The starting design is an antibody Fv modelled against a bacterial GAF domain-containing protein, with its heavy CDR3 loop making most of the contacts.

Starting design: VH: QVQLVQSGAEVKKPGSSVKVSCKASGGKFSDLNINWVRQAPGQGLEWMGGIILAYDITNYAQKFQGRVTITADKSTSTAYMELSSLRSEDTAVYYCARAIRRSQDFPILIAVWGQGTTVTVSS VL: QSVLTQPPSASGTPGQRVTISCSGSSSNIGRYDVNWYQQLPGTAPKLLIYDNNKRPSGVPDRFSGSKSGTSASLAISGLQSEDEADYYCAAWDDSLGTVVFGGGIKLTVL

Target: MNSDAILNDHMIAEATLTAHLLDVALKAGYTTDQINDLLCEIANKTAISEFWISDETGQVVYTNIPDIEFSFGTDPSGTEQAAAFAKLLTEDASVVVQPFMNRTYDHQSFKYVAVRGVDQARVVQVGISANNM

Structure prediction before any mutation:
């Protein structure tokens, strides 16, 4: 079995669990700050380095990453790297998987996998650093 | 809102070094991505490099690699840019700036600027 | 020379619409959003437009931006004397691994 295929399957499971965790947390009345604190705790304790969770417009509304202004948008044909994840908002795609790639500013190798939200239309994305493997 | 206040103007001789400070307030310093941009007299803006404080990762523009060192002191909420082996063409206003992350691929947006520090290199 | 190309100057009279151009390549504007900075004389640059067409809080709606292909434009409608400044476009560039700026355009209000 290909190690990339195994990692993809695990990351899909992680993103799916995150989507369900979010649904449960919102039903339990968690605030945005409480959800972000939970994501930070998970990231500090696991190999998941980054969480990126959007609203229905693709705007990121939950994350463990500080000091950001980021939207996936709604046009998957866009030229930006993140644009492909908008398929989860506007097309039949239920999963988007990217390979490990070096990030443009910090040159760190990251892999991103996302699924559709369960409570509403969302991108629910997890990111793993090559260093955590 | 994050505010950036820089150290005062400096006059330096060729071959020496300068270290400019940038004190941040109004936010959590360890979350910031501090960048440095310079502007020679009558010229445009030139990105020099930055520090990602959450990870202590520095990135430098190729032009300045080997001459620039960017550091930070989290206890005083202050970032520093040191430029060595100064030449007359290094005469410029040096700005620190807060950059924000624009996607998971990690391009940046320079959002907030310090007031600038004039460095004059002359014999 | 600047990686992004801007004309060196432009002018207009109060009340007019002025358009300021910025030209790049597939490694910068063709892939990444364009940001615009206003630099008033003797001051630091200020973020004017981000993500091609969005205004930060406090920027008047007479400032607007657009992007097409590898080029971007800043438009100023209802030109006012306080708009006299230098204007810079900026974007991330994959080839250089840096933020790249236009050479700046000096706008004079006559």
């Amino acid at each position: 079995m290909n190690s990339d295929a195994i990692l993809n399957d695990h990351m899909i499971a992680e993103a799916t669990l995150t989507a369900h965790l979010l649904d449960v947390a919102l039903k339990a009345g968690y605030t945005t700050d409480q959800i972000n604190d939970l994501l930070c705790e998970i990231a500090n304790k696991t190999a998941i380095s980054e969480f990126w969770i959007s609203d229905e417009t693709g705007q990121v509304v939950y994350t463990n990453i500080p000091d950001i202004e980021f939207s996936f948008g709604t046009d998957p044909s866009g030229t930006e790297q993140a644009a492909a994840f908008a398929k989860l908002l506007t097309e039949d795609a239920s999963v988007v998987v990217q390979p490990f790639m070096n990030r443009t500013y910090d040159h760190q190798s990251f892999k991103y996998v996302a699924v559709r939200g369960v409570d509403q239309a969302r991108v629910v994305q997890v990111g793993i650093s090559a260093n955590n493997m | 809102q994050v505010q950036l206040v820089q150290s005062g103007a400096e006059v330096k001789k060729p071959g020496s070094s300068v270290k400019v400070s940038c004190k941040a307030s109004g936010g959590k310093f360890s979350d910031l991505n501090i960048n440095w941009v310079r502007q020679a007299p009558g010229q445009g803006l030139e990105w020099m490099g930055g520090i990602i404080l959450a990870y202590d990762i520095t990135n430098y523009a190729q032009k300045f690699q080997g001459r620039v060192t960017i550091t930070a002191d989290k206890s005083t909420s202050t970032a520093y840019m040191e430029l060595s082996s100064l030449r007359s063409e290094d005469t410029a206003v040096y700005y620190c700036a807060r950059a924000i992350r624009r996607s998971q691929d990690f391009p940046i947006l320079i959002a907030v600027w310090g007031q600038g520090t004039t460095v004059t290199v002359s014999s | 020379q600047s990686v992004l190309t801007q004309p060196p100057s432009a002018s207009g009279t109060p009340g007019q619409r002025v358009t300021i151009s910025c030209s790049g390549s597939s490694s910068n504007i063709g892939r990444y959003d364009v940001n615009w900075y206003q630099q008033l004389p003797g001051t630091a640059p200020k973020l004017l437009i981000y993500d091609n067409n969005k205004r930060p809080s406090g920027v008047p709606d007479r400032f607007s931006g657009s992007k097409s292909g590898t080029s971007a434009s800043l438009a100023i409608s209802g030109l006012q004397s306080e708009d006299e400044a230098d204007y810079y476009c900026a974007a991330w560039d994959d080839s250089l691994g840096t933020v790249v700026f236009g050479g700046g355009i000096k706008l004079t209000v006559l």

All structures here are predicted, and every verdict on binding is computed from them rather than measured. Numbering runs sequentially along each chain, not by an antibody scheme.

Heavy CDR3 follows the target's acidic loop from Asp67 to Phe70 and reaches across to target Thr104. Heavy Trp47, Ile52, Asn59, Phe106 and Ile108 join light Trp92 around target Tyr105, while light CDR1 lies near target Glu80.

Heavy Ser103, in CDR3, rests against target Phe70. What does heavy S103I do?

Result: It is predicted to weaken binding greatly, leaving no reliable placement on the target. The site may lack room for a branched, nonpolar side chain.

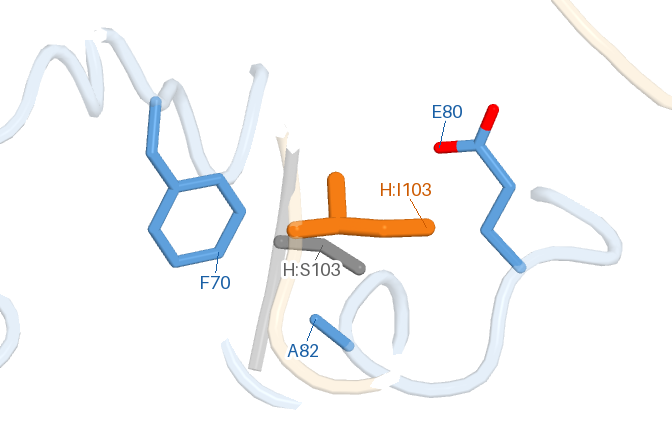
Heavy S103I is shown with the old side chain gray, the new one orange, and target Phe70, Glu80 and Ala82 blue. Dashes in these pictures mark polar contacts in a single prediction; some don't hold up in repeat predictions, and the text doesn't count them.

Heavy Ile52, in CDR2, touches target Tyr105, while heavy Ala111, in CDR3, has no steady partner. How does heavy I52F + A111K fare?

Result: The pair is predicted to strengthen binding, and this design becomes the current lead. Phe52 keeps the Tyr105 contact, and Lys111 grazes target Glu69. Heavy Tyr55 now meets target Ile65 and heavy Arg102 forms a salt bridge with Glu69, although heavy Ile57 leaves target Gln108. Aromatic packing, added positive charge or both could be responsible.

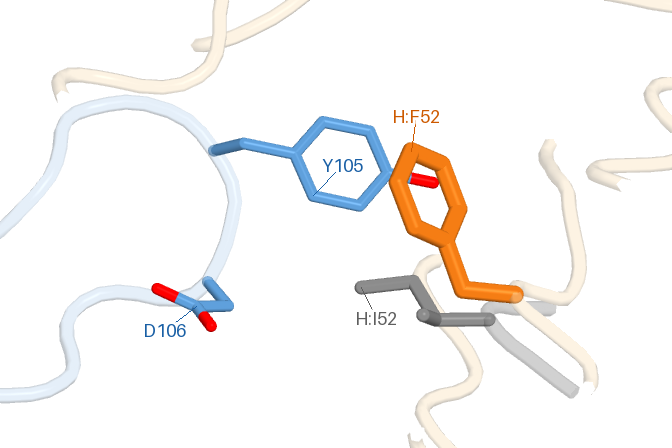
Heavy I52F appears beside target Tyr105 and Asp106.

In CDR3, heavy Arg102 pairs with target Glu69 and hydrogen-bonds to its backbone, and heavy Asp105 lies against target Gln81 and Thr104. What follows from heavy R102N + D105K?

Result: Predicted binding weakens sharply, and no dependable complex emerges. Losing the salt bridge may hurt, as may placing lysine near target Arg103.

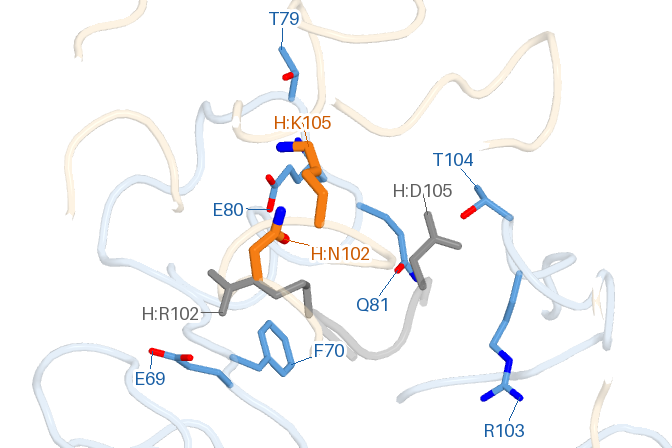
Heavy R102N + D105K is overlaid on the earlier design's pose, near target Glu69, Gln81, Arg103 and Thr104.

Heavy Leu32, in CDR1, brushes target Asp67. Heavy Arg101, in CDR3, forms a salt bridge with target Glu50, contacts target Trp52, Ile65 and Ile68, and shares backbone hydrogen bonds with target Asp67 and Glu69. What happens with heavy L32S + R101S?

Result: The design is predicted to bind far more weakly, and its position is uncertain. Serine has neither arginine's reach nor its charge, a plausible cause, though L32S may contribute.

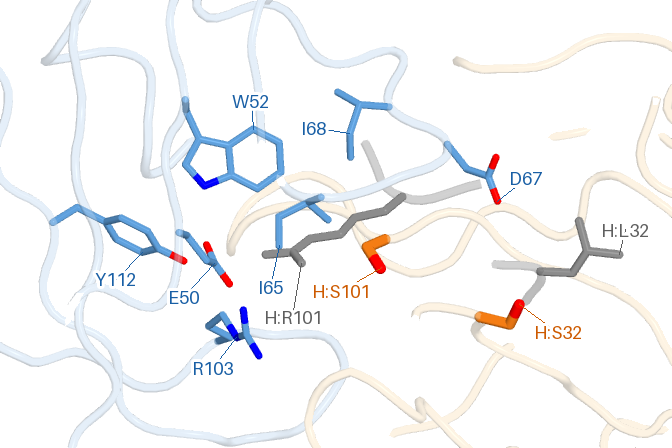
Heavy L32S + R101S is drawn with target residues including Glu50, Trp52 and Asp67.

Heavy Ile100, in CDR3, sits against target Asp67 and Glu69, next to heavy Arg101 and its bridge to target Glu50. What about heavy I100V + R101L?

Result: Modelled binding weakens greatly, with no trustworthy arrangement of the complex. Leucine's inability to pair with Glu50 seems a likelier cause than valine's one fewer carbon, but this design cannot separate them.

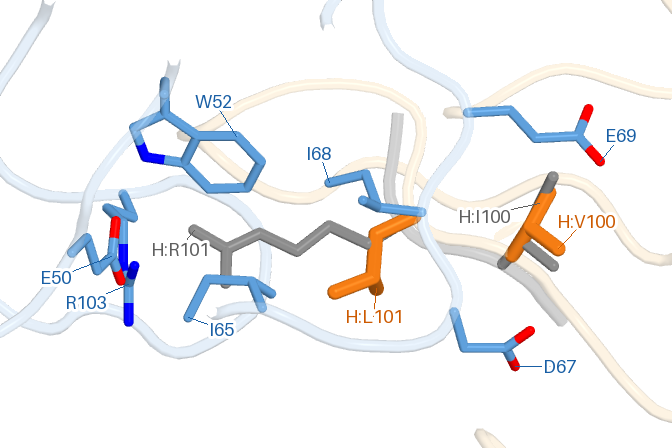
Target Glu50, Trp52, Asp67 and Glu69 accompany heavy I100V + R101L.

Heavy Phe106, in CDR3, lays its ring against target Arg103 and Tyr105. What is the effect of heavy F106G?

Result: This replacement alone is predicted to weaken binding severely, and the antibody cannot be placed with confidence. Glycine removes the ring's packing surface and probably loosens the loop.

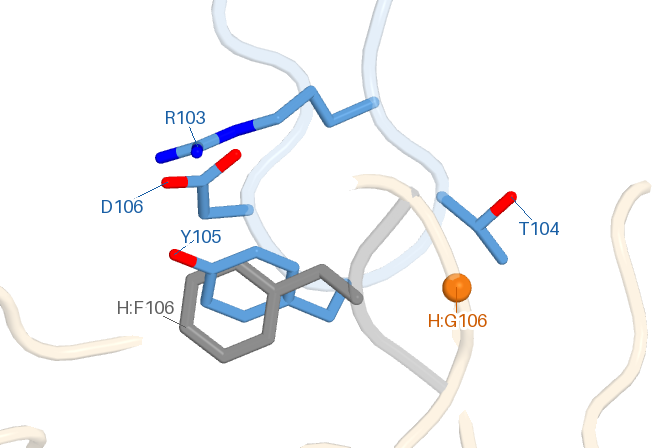
Heavy F106G is shown with target Arg103, Thr104, Tyr105 and Asp106.

How does heavy R101L fare by itself, changing only the arginine that reaches target Glu50 and Trp52?

Result: A large weakening of binding is predicted, again without a reliable pose. Hydrophobic bulk appears insufficient where arginine offers both a long packing surface and a charged tip.

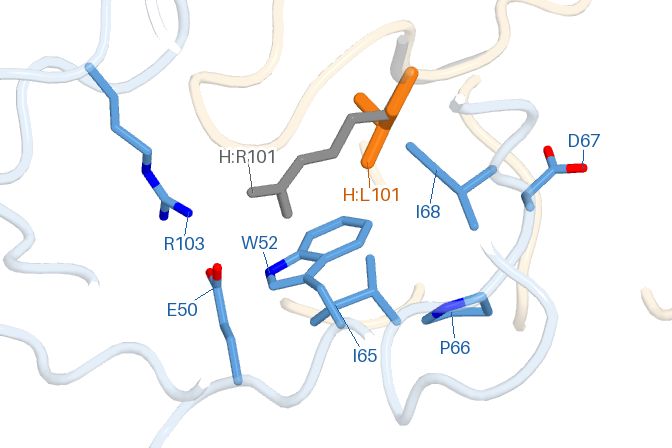
Heavy R101L sits among target residues including Glu50, Trp52, Ile65 and Ile68.

Heavy Tyr55, in CDR2, contacts target Ile65, and light Gly30, in CDR1, just reaches target Thr79. What comes of heavy Y55V + light G30S?

Result: Together they are predicted to weaken binding. Val55 has no steady contact, and Ser30 still only skims Thr79. Heavy Arg101 also loses target Ile65, and heavy Gln104 loses target Trp52. Valine may be too short here, though its effect is not isolated.

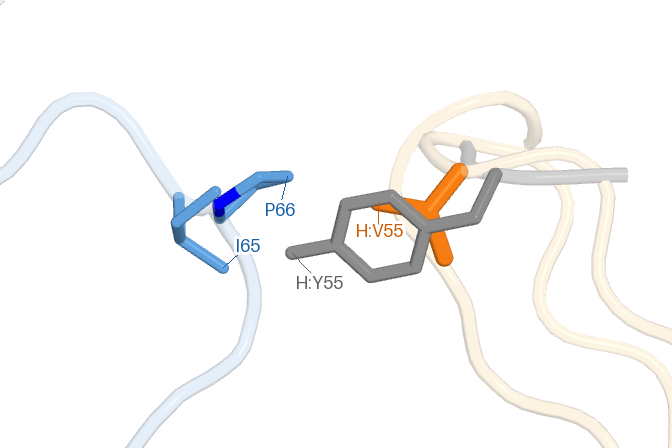
Heavy Y55V appears with target Ile65 and Pro66.

Heavy Arg101 pairs with target Glu50, and heavy Phe106 meets target Arg103 and Tyr105. What if heavy R101L + F106G changes both?

Result: Binding is predicted to weaken greatly, although this time a pose emerges. Leu101 touches target Ile68 and Tyr105, while Gly106 scarcely reaches Tyr105 and heavy Asn59 loses it. New hydrogen bonds, from heavy Tyr55 to target Glu50 and from the heavy Gln104 backbone to target Arg103, apparently cannot replace the salt bridge and ring.

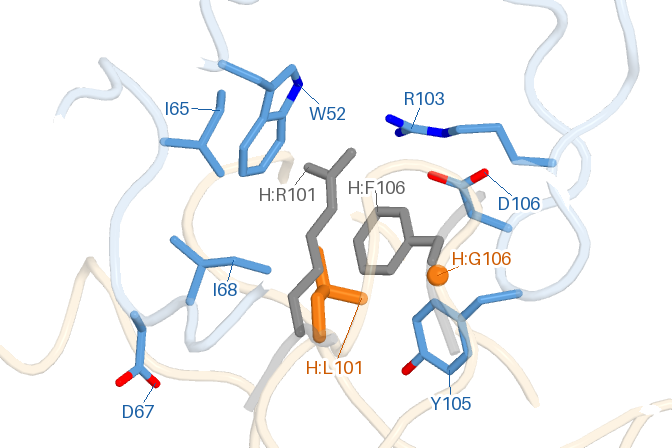
Heavy R101L + F106G is drawn near target Trp52, Ile68, Arg103 and Tyr105.

At the base of CDR3, heavy Arg98 forms a salt bridge with target Asp67, which heavy Ala99 only grazes. How does heavy R98Y + A99H compare with the current lead?

Result: Predicted binding is much weaker, and the docking is unresolved. Tyrosine gives up the charge pair, and histidine might crowd the base of the loop.

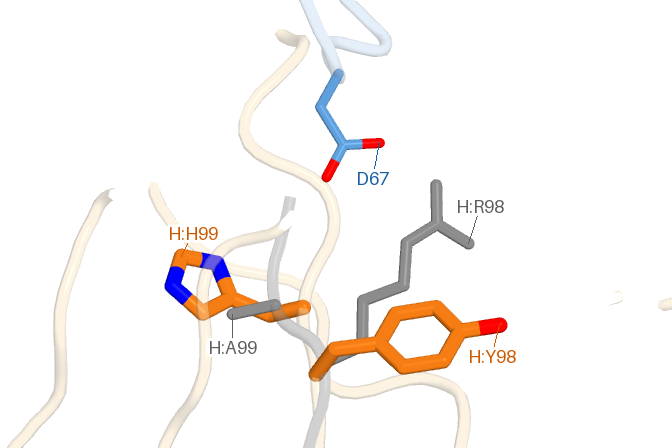
Heavy R98Y + A99H is overlaid on the earlier design's pose beside target Asp67.

Heavy Asp31, in CDR1, touches target Pro66, and heavy Ile100 touches target Asp67 and Glu69. What does heavy D31W + I100R do?

Result: It is predicted to weaken binding greatly. Trp31 stays on Pro66, and Arg100 forms salt bridges with both acids and a hydrogen bond to the target Ile68 backbone. Meanwhile heavy Arg102 loses its Glu69 bridge, and heavy Gln104 leaves target Trp52. These contacts do not explain so large a setback.

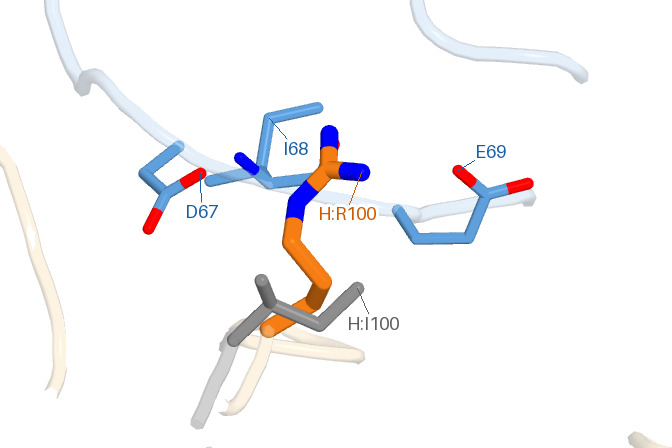
Heavy I100R is shown with target Asp67, Ile68 and Glu69.

Heavy Ala54, in CDR2, rests on target Pro66, while heavy Ile100 still lies against target Asp67 and Glu69. What follows from heavy A54F + I100V?

Result: Predicted binding strengthens, making this the current lead. Phe54 stays on Pro66, and Val100 contacts target Asp67 and Ile68. Heavy Pro107, light Arg31 and light Tyr32 gain contacts with target Thr104, Thr79 and Glu80, respectively. Heavy Arg102 loses its salt bridge, and heavy Arg101 and Gln104 part from target Ile65 and Trp52. An aromatic face suits proline, and valine may let the loop resettle, but neither can be credited alone.

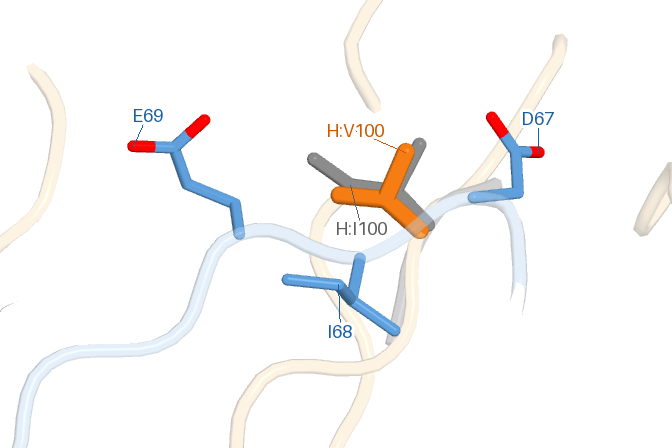
Target Asp67, Ile68 and Glu69 are drawn around heavy I100V.

With heavy Phe54 on target Pro66 and light Gly30 skimming target Thr79, how does heavy F54L + light G30M fare?

Result: The pair is predicted to weaken binding. Both positions keep their partners, and heavy CDR3 gains some packing, but light Arg31 and Trp92 lose hydrogen bonds to target Thr79 and Thr104, and light Tyr32 leaves target Glu80. Either replacement could have shifted the light chain's fit.

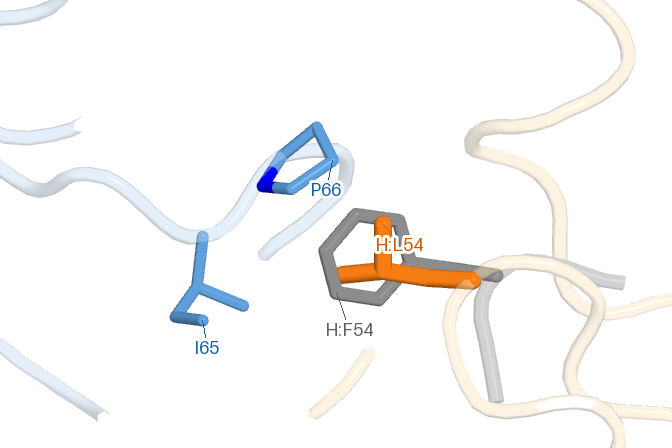
Heavy F54L appears beside target Ile65 and Pro66.

Light Arg31, in CDR1, makes a backbone hydrogen bond to target Thr79. What happens with light R31Y?

Result: The replacement is predicted to strengthen binding and joins the current lead. Tyr31 keeps that bond, lies against target Thr79 and Glu80, and hydrogen-bonds to the target Gln81 backbone. Light Tyr32 also gains a hydrogen bond to target Thr104. A ring with a polar tip seems to suit this edge better than a flexible positive side chain.

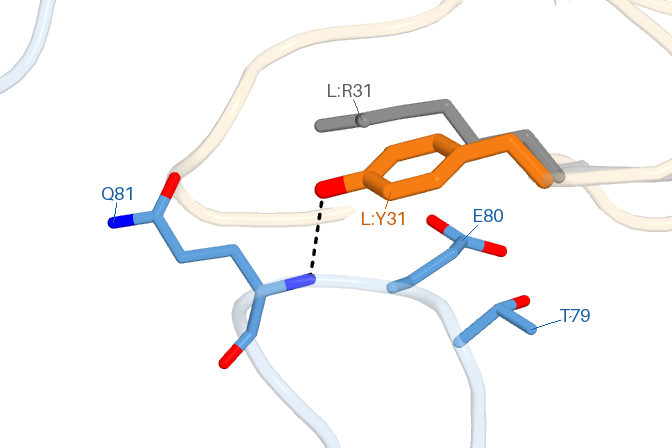
Light R31Y is shown with target Thr79, Glu80 and Gln81.

Heavy Phe52 contacts target Tyr105, while light Tyr32, in CDR1, rests on target Glu80 and Thr104 and hydrogen-bonds to the latter. What is the effect of heavy F52Y + light Y32K?

Result: Weaker binding is predicted, so the current lead stands. Tyr52 trades Tyr105 for a hydrogen bond to the target Pro66 backbone, and Lys32 hardly reaches Glu80. Heavy Pro107 and light Tyr50 lose target Thr104 and Glu69, respectively. The lost packing probably outweighs new contacts made by heavy Tyr55, Arg101 and Arg102.

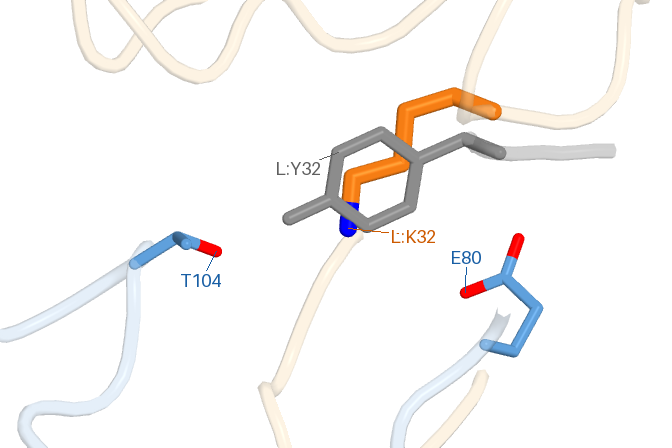
Light Y32K is drawn with target Glu80 and Thr104.

The best design carries heavy I52F + A54F + I100V + A111K + light R31Y and is predicted to bind far more strongly than the starting design. In its confidently modelled interface, heavy Lys111 forms a salt bridge with target Glu69.

Final design: VH: QVQLVQSGAEVKKPGSSVKVSCKASGGKFSDLNINWVRQAPGQGLEWMGGIFLFYDITNYAQKFQGRVTITADKSTSTAYMELSSLRSEDTAVYYCARAVRRSQDFPILIKVWGQGTTVTVSS VL: QSVLTQPPSASGTPGQRVTISCSGSSSNIGYYDVNWYQQLPGTAPKLLIYDNNKRPSGVPDRFSGSKSGTSASLAISGLQSEDEADYYCAAWDDSLGTVVFGGGIKLTVL

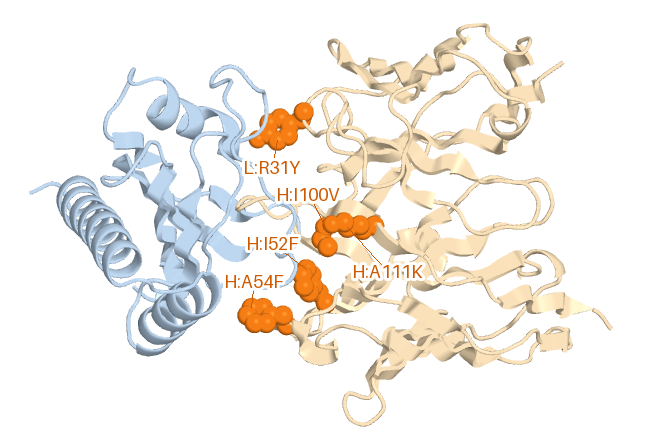
The whole final complex shows the target in pale blue, the binder in pale orange, and side chains that differ from the start as orange spheres.

The predictions favor a binder whose heavy CDR3 meets the target's acids with well-placed positive charges: Arg98 at target Asp67, Arg101 at target Glu50 and Trp52, and possibly Lys111 and Arg102 at target Glu69. They also favor a small serine at heavy 103 against target Phe70, and the heavy Phe106 ring against target Arg103 and Tyr105. Heavy 100 accommodates a modest nonpolar side chain.

Around this core, the predictions favor aromatic rings: heavy Phe52 on target Tyr105, heavy Phe54 on target Pro66, heavy Tyr55 nearby, and light Tyr31 and Tyr32 along target Glu80. Single replacements support the choices at heavy 101, 103 and 106 and light 31, while the rest depend on paired changes.

They disfavor stripping heavy Arg101 or Phe106, adding branched bulk at heavy 103, and adding positive charge merely because an acid is close. Designs with arginine at heavy 100 or lysine at light 32 are predicted to bind more weakly, the former despite new salt bridges.